Mutating a nanobody against TsaB

The target is tRNA threonylcarbamoyladenosine biosynthesis protein TsaB: MARILSLDTSTEACSVALKLNDEVIEDFRLLPRKHTQLLLPMVQEILSNAGITLKELDAIAFANGPGSFTGLRIATGVVQGLAFGADLPVVPVTTLETMALTQYREHFSRYVLSAIDARMGEVYWAAYHWNGDGFDCLAEPAVCAPDRVDLQSLSTEQRDADWVGTGSGWQLFDQFSPVVQSQLQQTFPEVLPRAGDIARLAELYWQKGVSVAAEEAIPVYLRDNVAFKKGEGPHAK

The starting nanobody, numbered sequentially rather than by an antibody scheme, is: QLQLVESGGGLVQAGGSMRLSCAASRNVIDYLVGWHRQAPGKQRELVAKIEGDSTDYADSVKGRFTISRDNTKNTVYLQMNSLKVEDTAVYYCAALRLRTLNTYWGQGTQVTVSS

Folding the sequences together gives this model.
Amino acid sequence: MARILSLDTSTEACSVALKLNDEVIEDFRLLPRKHTQLLLPMVQEILSNAGITLKELDAIAFANGPGSFTGLRIATGVVQGLAFGADLPVVPVTTLETMALTQYREHFSRYVLSAIDARMGEVYWAAYHWNGDGFDCLAEPAVCAPDRVDLQSLSTEQRDADWVGTGSGWQLFDQFSPVVQSQLQQTFPEVLPRAGDIARLAELYWQKGVSVAAEEAIPVYLRDNVAFKKGEGPHAK
Amino acid sequence: QLQLVESGGGLVQAGGSMRLSCAASRNVIDYLVGWHRQAPGKQRELVAKIEGDSTDYADSVKGRFTISRDNTKNTVYLQMNSLKVEDTAVYYCAALRLRTLNTYWGQGTQVTVSS
């Protein structure tokens, strides 16, 4: 088992986690406007409390997006600095897959339609199937209006699976197409990415030799939305 | 390897009650454990699960079903009350070990609810 430090500031939550053998220690806070001030102190505290130095880790993991543009910049900067300073590999995972693992872990959901409220009438979304060894990505991460989310490219058998929706994008449930609404057994709009689940998912990737160098730990930006002024963005309403 | 054995299935009239048991071959306190069901011609669905002290249920069974465990017996229970014909299914116990993310399944037990 790898020793993994993970962190997330991709949404309104700020979290850090330390995975040591079979144990995951997590600090999860709903303090989004304090990400810049709190993330690195939270890392220092979780390592200190565990009696572990940064150099004793095998890897650092983080959610590389999609999500808050400002949050992703904070997480990326901290991850690159820590990994470079300690000569550690980085395991990036998406926010959307992270929430799918949460859904699987907490609800035994195998077909997960992850969605994050991307603001401006859009969602970030992806479709996942847990295959027993990891997630198959059945629809790659994308951004669109909720009524454009579809599973039309999937087989009839896959569309008929026990789909659940996870993540804040499902607050917009009524704006999804009638077909998508009818496919879901339940939705869980309160689910947020968590650093503990990032660490668990990162273990799977690390065991497969999937990692990047510190300077290659870069965010995923599905939408070119860099704090649009009112009425100036491509999707202004 | 974790072994799971379900018991308690059978025939019951609508409105009746039944308790399913999932006996594990070892302590399951570090596992996410739950019940799934599959009716004839339907895809398998999650019914209820337990992790630590937390339980959760599908909307279709809330208020009627109760999952519980006895750590001294390595057993997880599903108490099913006010059964409906649509609850008719093969019920499977599953446990996911968080460390390895391996899922273990029992062979299933038939629950038949007659009108």

Every structure and binding outcome here is a computed prediction, and none has been measured.

Round 1 applies A58L/L96E to the starting design, the first incumbent. Binder A58, in CDR2, has no stable contact with the target, while L96, in CDR3, rests against target Y104 and F108. The A58L/L96E form is predicted to perform worse than the incumbent and is dropped. No reliable pose emerges for it. Placing a carboxylate against two aromatic rings is the likelier cause, although the two mutations are not tested separately.

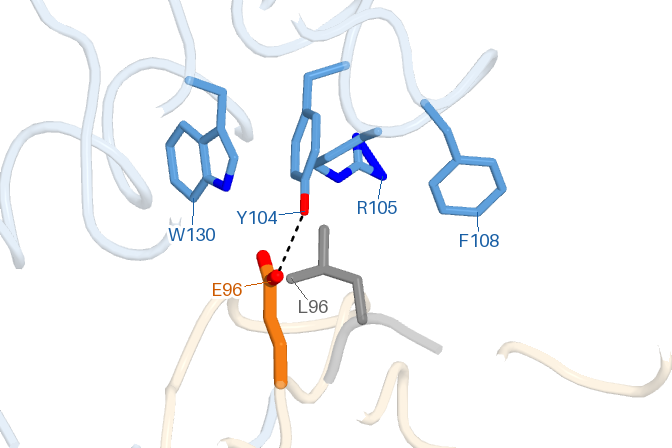
L96E is shown with target Y104, R105, F108 and W130, with the old side chain gray, the new one orange and target residues blue. Only one of the repeated predictions is pictured each time, with dashes for its possible hydrogen bonds; a bond that most other predictions lack is treated as absent in the text.

Round 2 tries G34V at a CDR1 glycine that only grazes target F108. The computed binding verdict is unfavorable, so the glycine stays. The variant cannot be placed on the target with confidence. Glycine has no side chain to accommodate, and a branched valine may take up room that F108 needs.

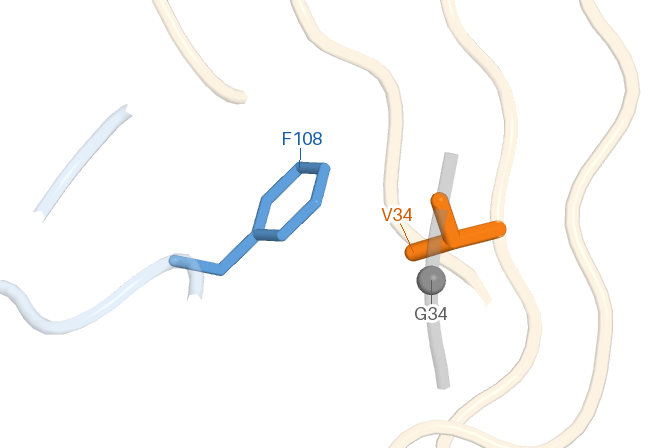
G34V is shown with target F108.

Round 3 makes two CDR1 mutations, L32W/G34W. Binder L32 lies against target F108, the ring that G34 brushes. Following L32W/G34W, the modelled complex shows impaired binding, and the pair is set aside. There is no dependable pose to inspect. Two indole rings could well crowd this patch, but neither can be blamed individually.

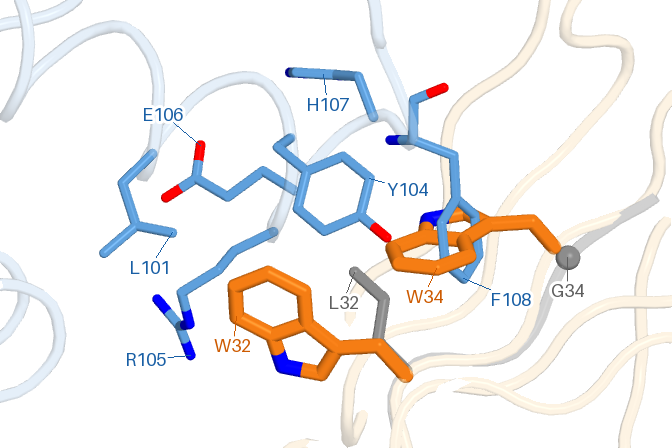
L32W/G34W is laid onto the earlier design's pose, with target residues including Y104, R105, E106 and F108.

Round 4 moves to CDR2 with K49L/E51Y. Binder K49 donates a hydrogen bond to the backbone of target E106, and E51 has no lasting partner. For this variant, predicted binding stays about the same, and the incumbent stands. Neither new residue holds a target contact, but the pose shifts so that binder A94 and W105 meet target F108 and binder L96 meets target R105. That added packing may offset the lost hydrogen bond.

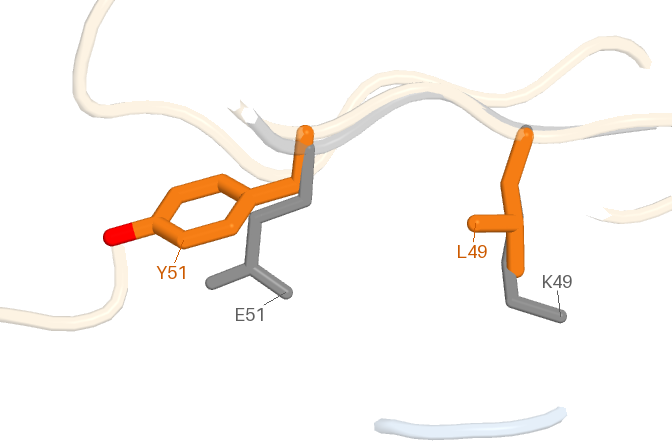
K49L/E51Y is shown with the old binder laid onto the new pose and no target residue near enough to draw.

Round 5 tests V33L/G34Y, at neighboring CDR1 positions that each make only glancing contact with target F108. The variant is predicted to engage the target less strongly than the incumbent does and is not kept. Its placement is uncertain. Together with G34V, this suggests a shortage of space at binder position 34, though V33L may contribute.

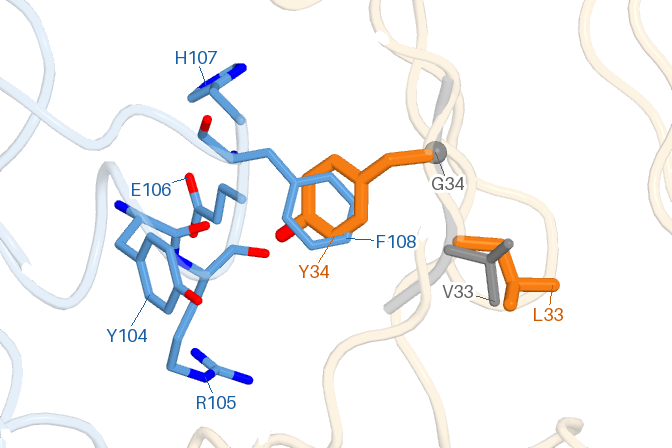
V33L/G34Y is laid onto the earlier design's pose, with target Y104, R105, E106, H107 and F108.

Round 6 combines E51Y/R99K. Binder E51 has no regular contact, whereas R99, in CDR3, lies against target loop residue D22 and forms a salt bridge with it. Following E51Y/R99K, the binder is expected to bind more weakly, and both mutations are discarded. No trustworthy pose is available. Lysine keeps the positive charge and E51Y has already appeared in a neutral pair, so the contacts do not explain this loss.

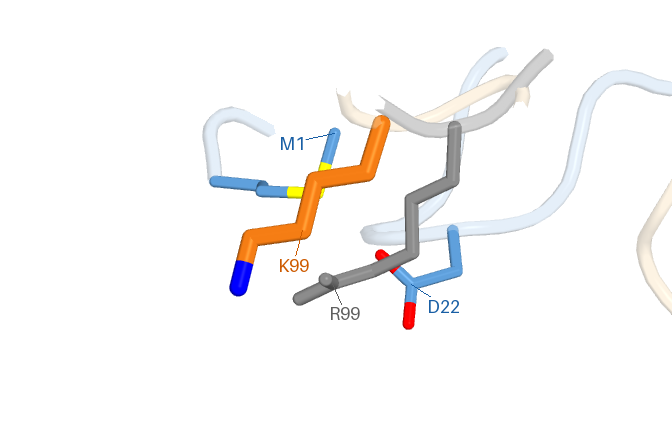
R99K is shown with target M1 and D22.

Round 7 introduces T103F in CDR3, where the threonine forms a hydrogen bond with target Y104. Against the target, the T103F form is computed to perform worse than the incumbent, which is retained. The complex has no well-defined arrangement. A phenylalanine side chain cannot supply that hydrogen bond and is much larger, so lost polarity, added bulk or both may be responsible.

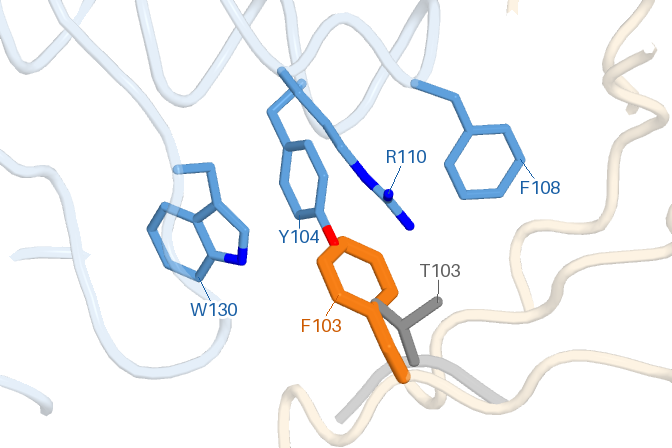
T103F is laid onto the earlier design's pose, with target Y104, F108, R110 and W130.

Round 8 makes the single mutation G34F, at the CDR1 glycine on the fringe of target F108. The predicted binding verdict is unfavorable, and G34 is kept. Again no credible pose results. Valine and phenylalanine each hurt on their own, and tryptophan and tyrosine appear in losing pairs, which suggests that the absence of a side chain is what suits this position.

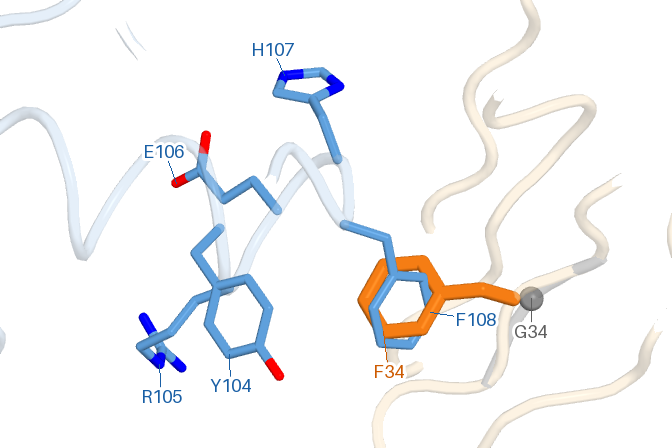
G34F is laid onto the earlier design's pose, with target Y104, R105, E106, H107 and F108.

Round 9 tries E51D, shortening a CDR2 side chain that has no persistent hold on the target. The modelled complex shows essentially unchanged binding, and the mutation is not carried forward. The pose moves, but D51 finds no stable partner either. Keeping the same charge at a position outside the contact surface probably leaves little to gain or lose.

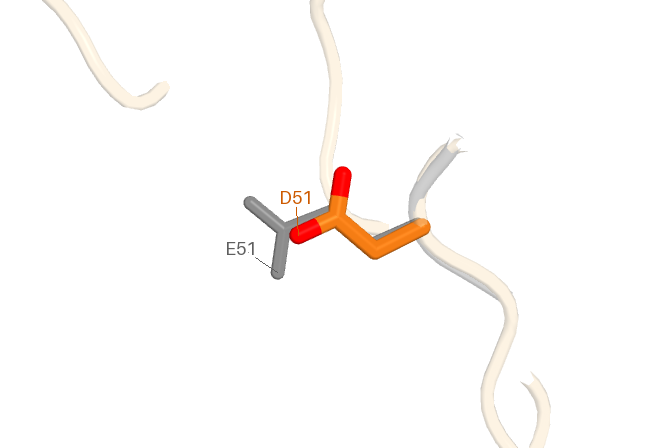
E51D is shown with the old binder laid onto the new pose and no target residue within drawing range.

Round 10 tests V33I/R99A. Binder V33 skims target F108, and R99 makes the salt bridge to target D22. For V33I/R99A, binding is predicted to persist roughly unchanged, so the incumbent remains. In a shifted pose, I33 has no stable contact, while A99 sits against D22 and forms a hydrogen bond with it, backbone to backbone. Binder A94 and T103 gain contact with F108, and binder L101 with target R200. The salt bridge thus appears replaceable, at least when other contacts form in its place.

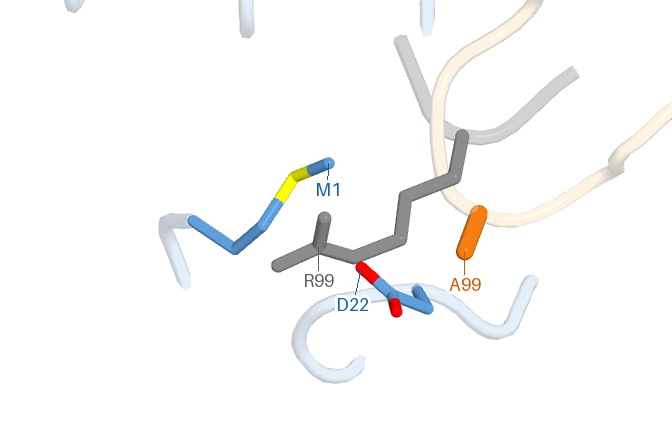
R99A is shown with target M1 and D22.

Round 11 applies L96F to the CDR3 leucine that touches target Y104 and F108. The variant is expected to engage the target less strongly than the incumbent does, and leucine stays. No convincing pose is found. Since phenylalanine is also hydrophobic, the likely problem is shape: a larger, rigid ring may not fit against the two target rings as leucine does.

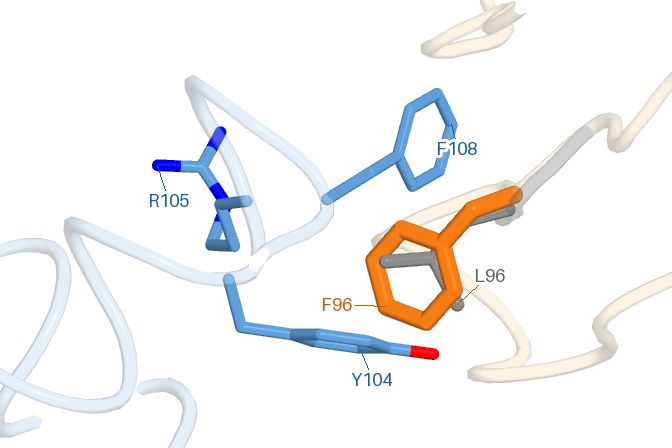
L96F is laid onto the earlier design's pose, with target Y104, R105 and F108.

Round 12 tries L32R, replacing the CDR1 leucine that leans on target F108. Following L32R, the binder is predicted to bind more weakly, and the starting design remains the incumbent. The variant's position on the target is unresolved. One reading is that, in this background, arginine gains too little to repay the loss of a compact hydrophobic contact.

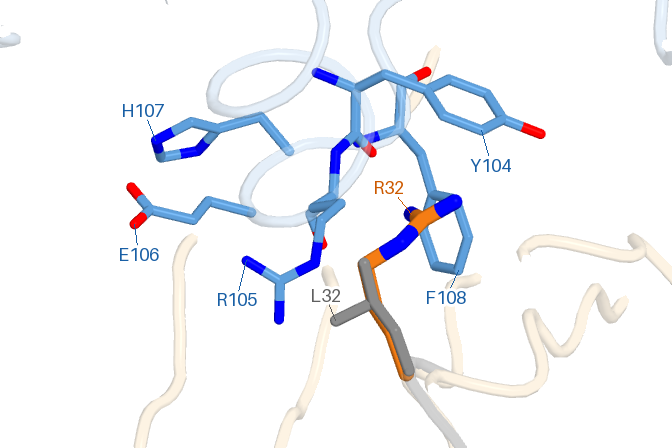
L32R is laid onto the earlier design's pose, with target Y104, R105, E106, H107 and F108.

Round 13 tries L32R/N102K. Binder L32 contacts target F108, while N102, in CDR3, has no consistent partner. Against the target, this form is predicted to perform far better than the incumbent and replaces it, carrying both mutations forward.

The pose shifts, and binder K102 forms a salt bridge with target D133 and a hydrogen bond to the backbone of neighboring G132. Binder R32 lies along target R105, E106 and F108, with a salt bridge to E106 and a hydrogen bond to the R105 backbone, despite the nearby positive charge of R105. Elsewhere, binder K49 gains a salt bridge to E106, binder A94 meets F108, and binder Q43 reaches target D162. Because L32R alone loses, N102K is what separates the two results. Plausibly the lysine anchors a pose in which arginine can find its partners. N102K is not tested alone, so whether R32 adds anything over leucine is unknown.

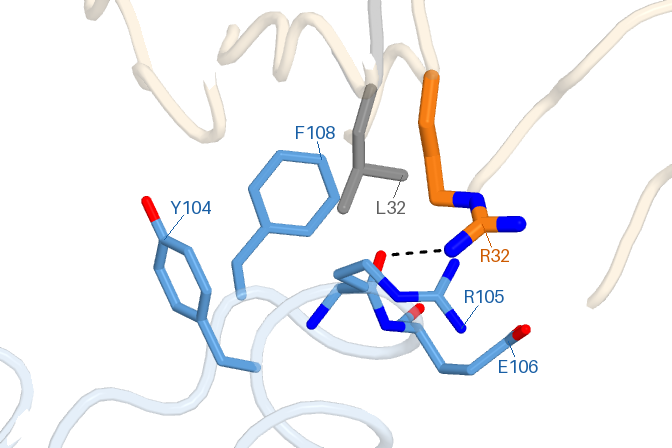
L32R is shown with target Y104, R105, E106 and F108.

Round 14 adds T103D to the new incumbent, in which this CDR3 threonine forms a hydrogen bond with target Y104 and touches F108. The computed binding verdict is strongly favorable, and the variant becomes the incumbent. Binder D103 lies against Y104, forms hydrogen bonds with it through both side chain and backbone, and makes a salt bridge with target R110. New hydrogen bonds involving backbone atoms also join binder Q43, R44 and L101 to target W163, Q186 and W130, respectively. Binder R32 loses its packing against E106 but keeps the salt bridge. Unlike phenylalanine, aspartate stays small and polar while complementing a nearby positive charge, which probably explains the large gain.

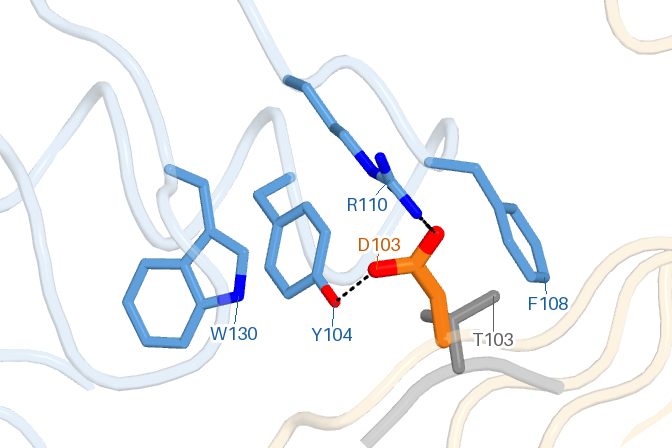
T103D is shown with target Y104, F108, R110 and W130.

Round 15 tests A94I at the base of CDR3, where alanine sits against target F108. Following A94I, the modelled complex shows impaired binding, so alanine is retained. I94 still touches F108, and binder H36 gains a hydrogen bond to the backbone of target H107. However, binder W105 loses contact with F108, and the backbone of binder D103 loses its hydrogen bond to target Y104. The bulkier side chain seems to keep its own contact at its neighbors' expense.

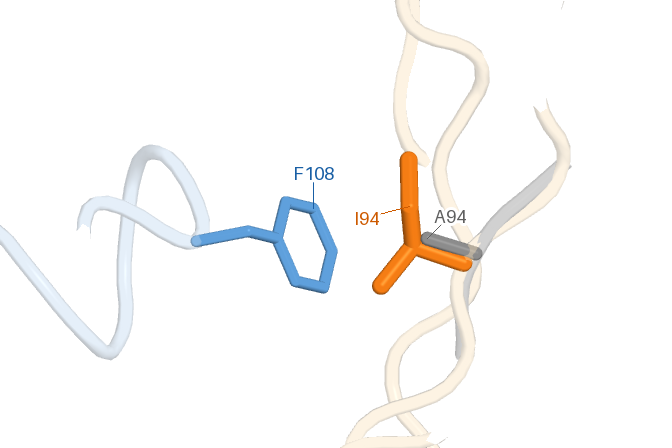
A94I is shown with target F108.

The best design overall is L32R/N102K/T103D, which has a confidently modelled interface and is predicted to bind far better than the start: QLQLVESGGGLVQAGGSMRLSCAASRNVIDYRVGWHRQAPGKQRELVAKIEGDSTDYADSVKGRFTISRDNTKNTVYLQMNSLKVEDTAVYYCAALRLRTLKDYWGQGTQVTVSS

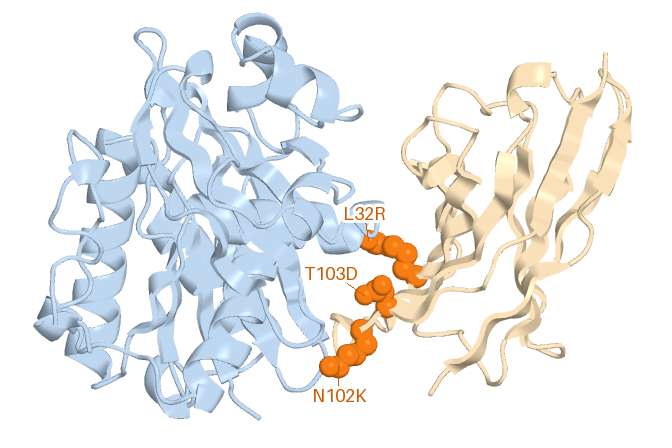
The whole final complex is shown with the target pale blue, the binder pale orange and the side chains of L32R/N102K/T103D as orange spheres.

The predictions favor a binder that surrounds target F108 closely without crowding it. Binder R32, H36, L46, A94, L96 and W105 all touch that residue, and L96 also touches target Y104. The preferred residues around it are glycine at binder position 34, alanine at 94 and leucine at 96. Every variant that enlarges one of these fares worse, as does the pair containing L96E, so added bulk at all three and an acid at 96 are best avoided.

Around that core, the predictions favor polar side chains matched to the target's charges: lysine at binder position 102 for target D133, and aspartate rather than an aromatic ring at 103 for target Y104 and R110. Binder R32 and K49 both pair with target E106, but R32 is supported only alongside K102. Binder L101 adds packing against target L101, R105 and W130, and framework Q43 and R44 extend the interface to target W163 and Q186, though none of these three binder positions is varied. Binder position 51 shows no benefit from the substitutions tried, and K49 and R99 are each replaceable within a neutral pair in the starting design, so they appear less critical than the fit around F108 and the charge pairs at 102 and 103.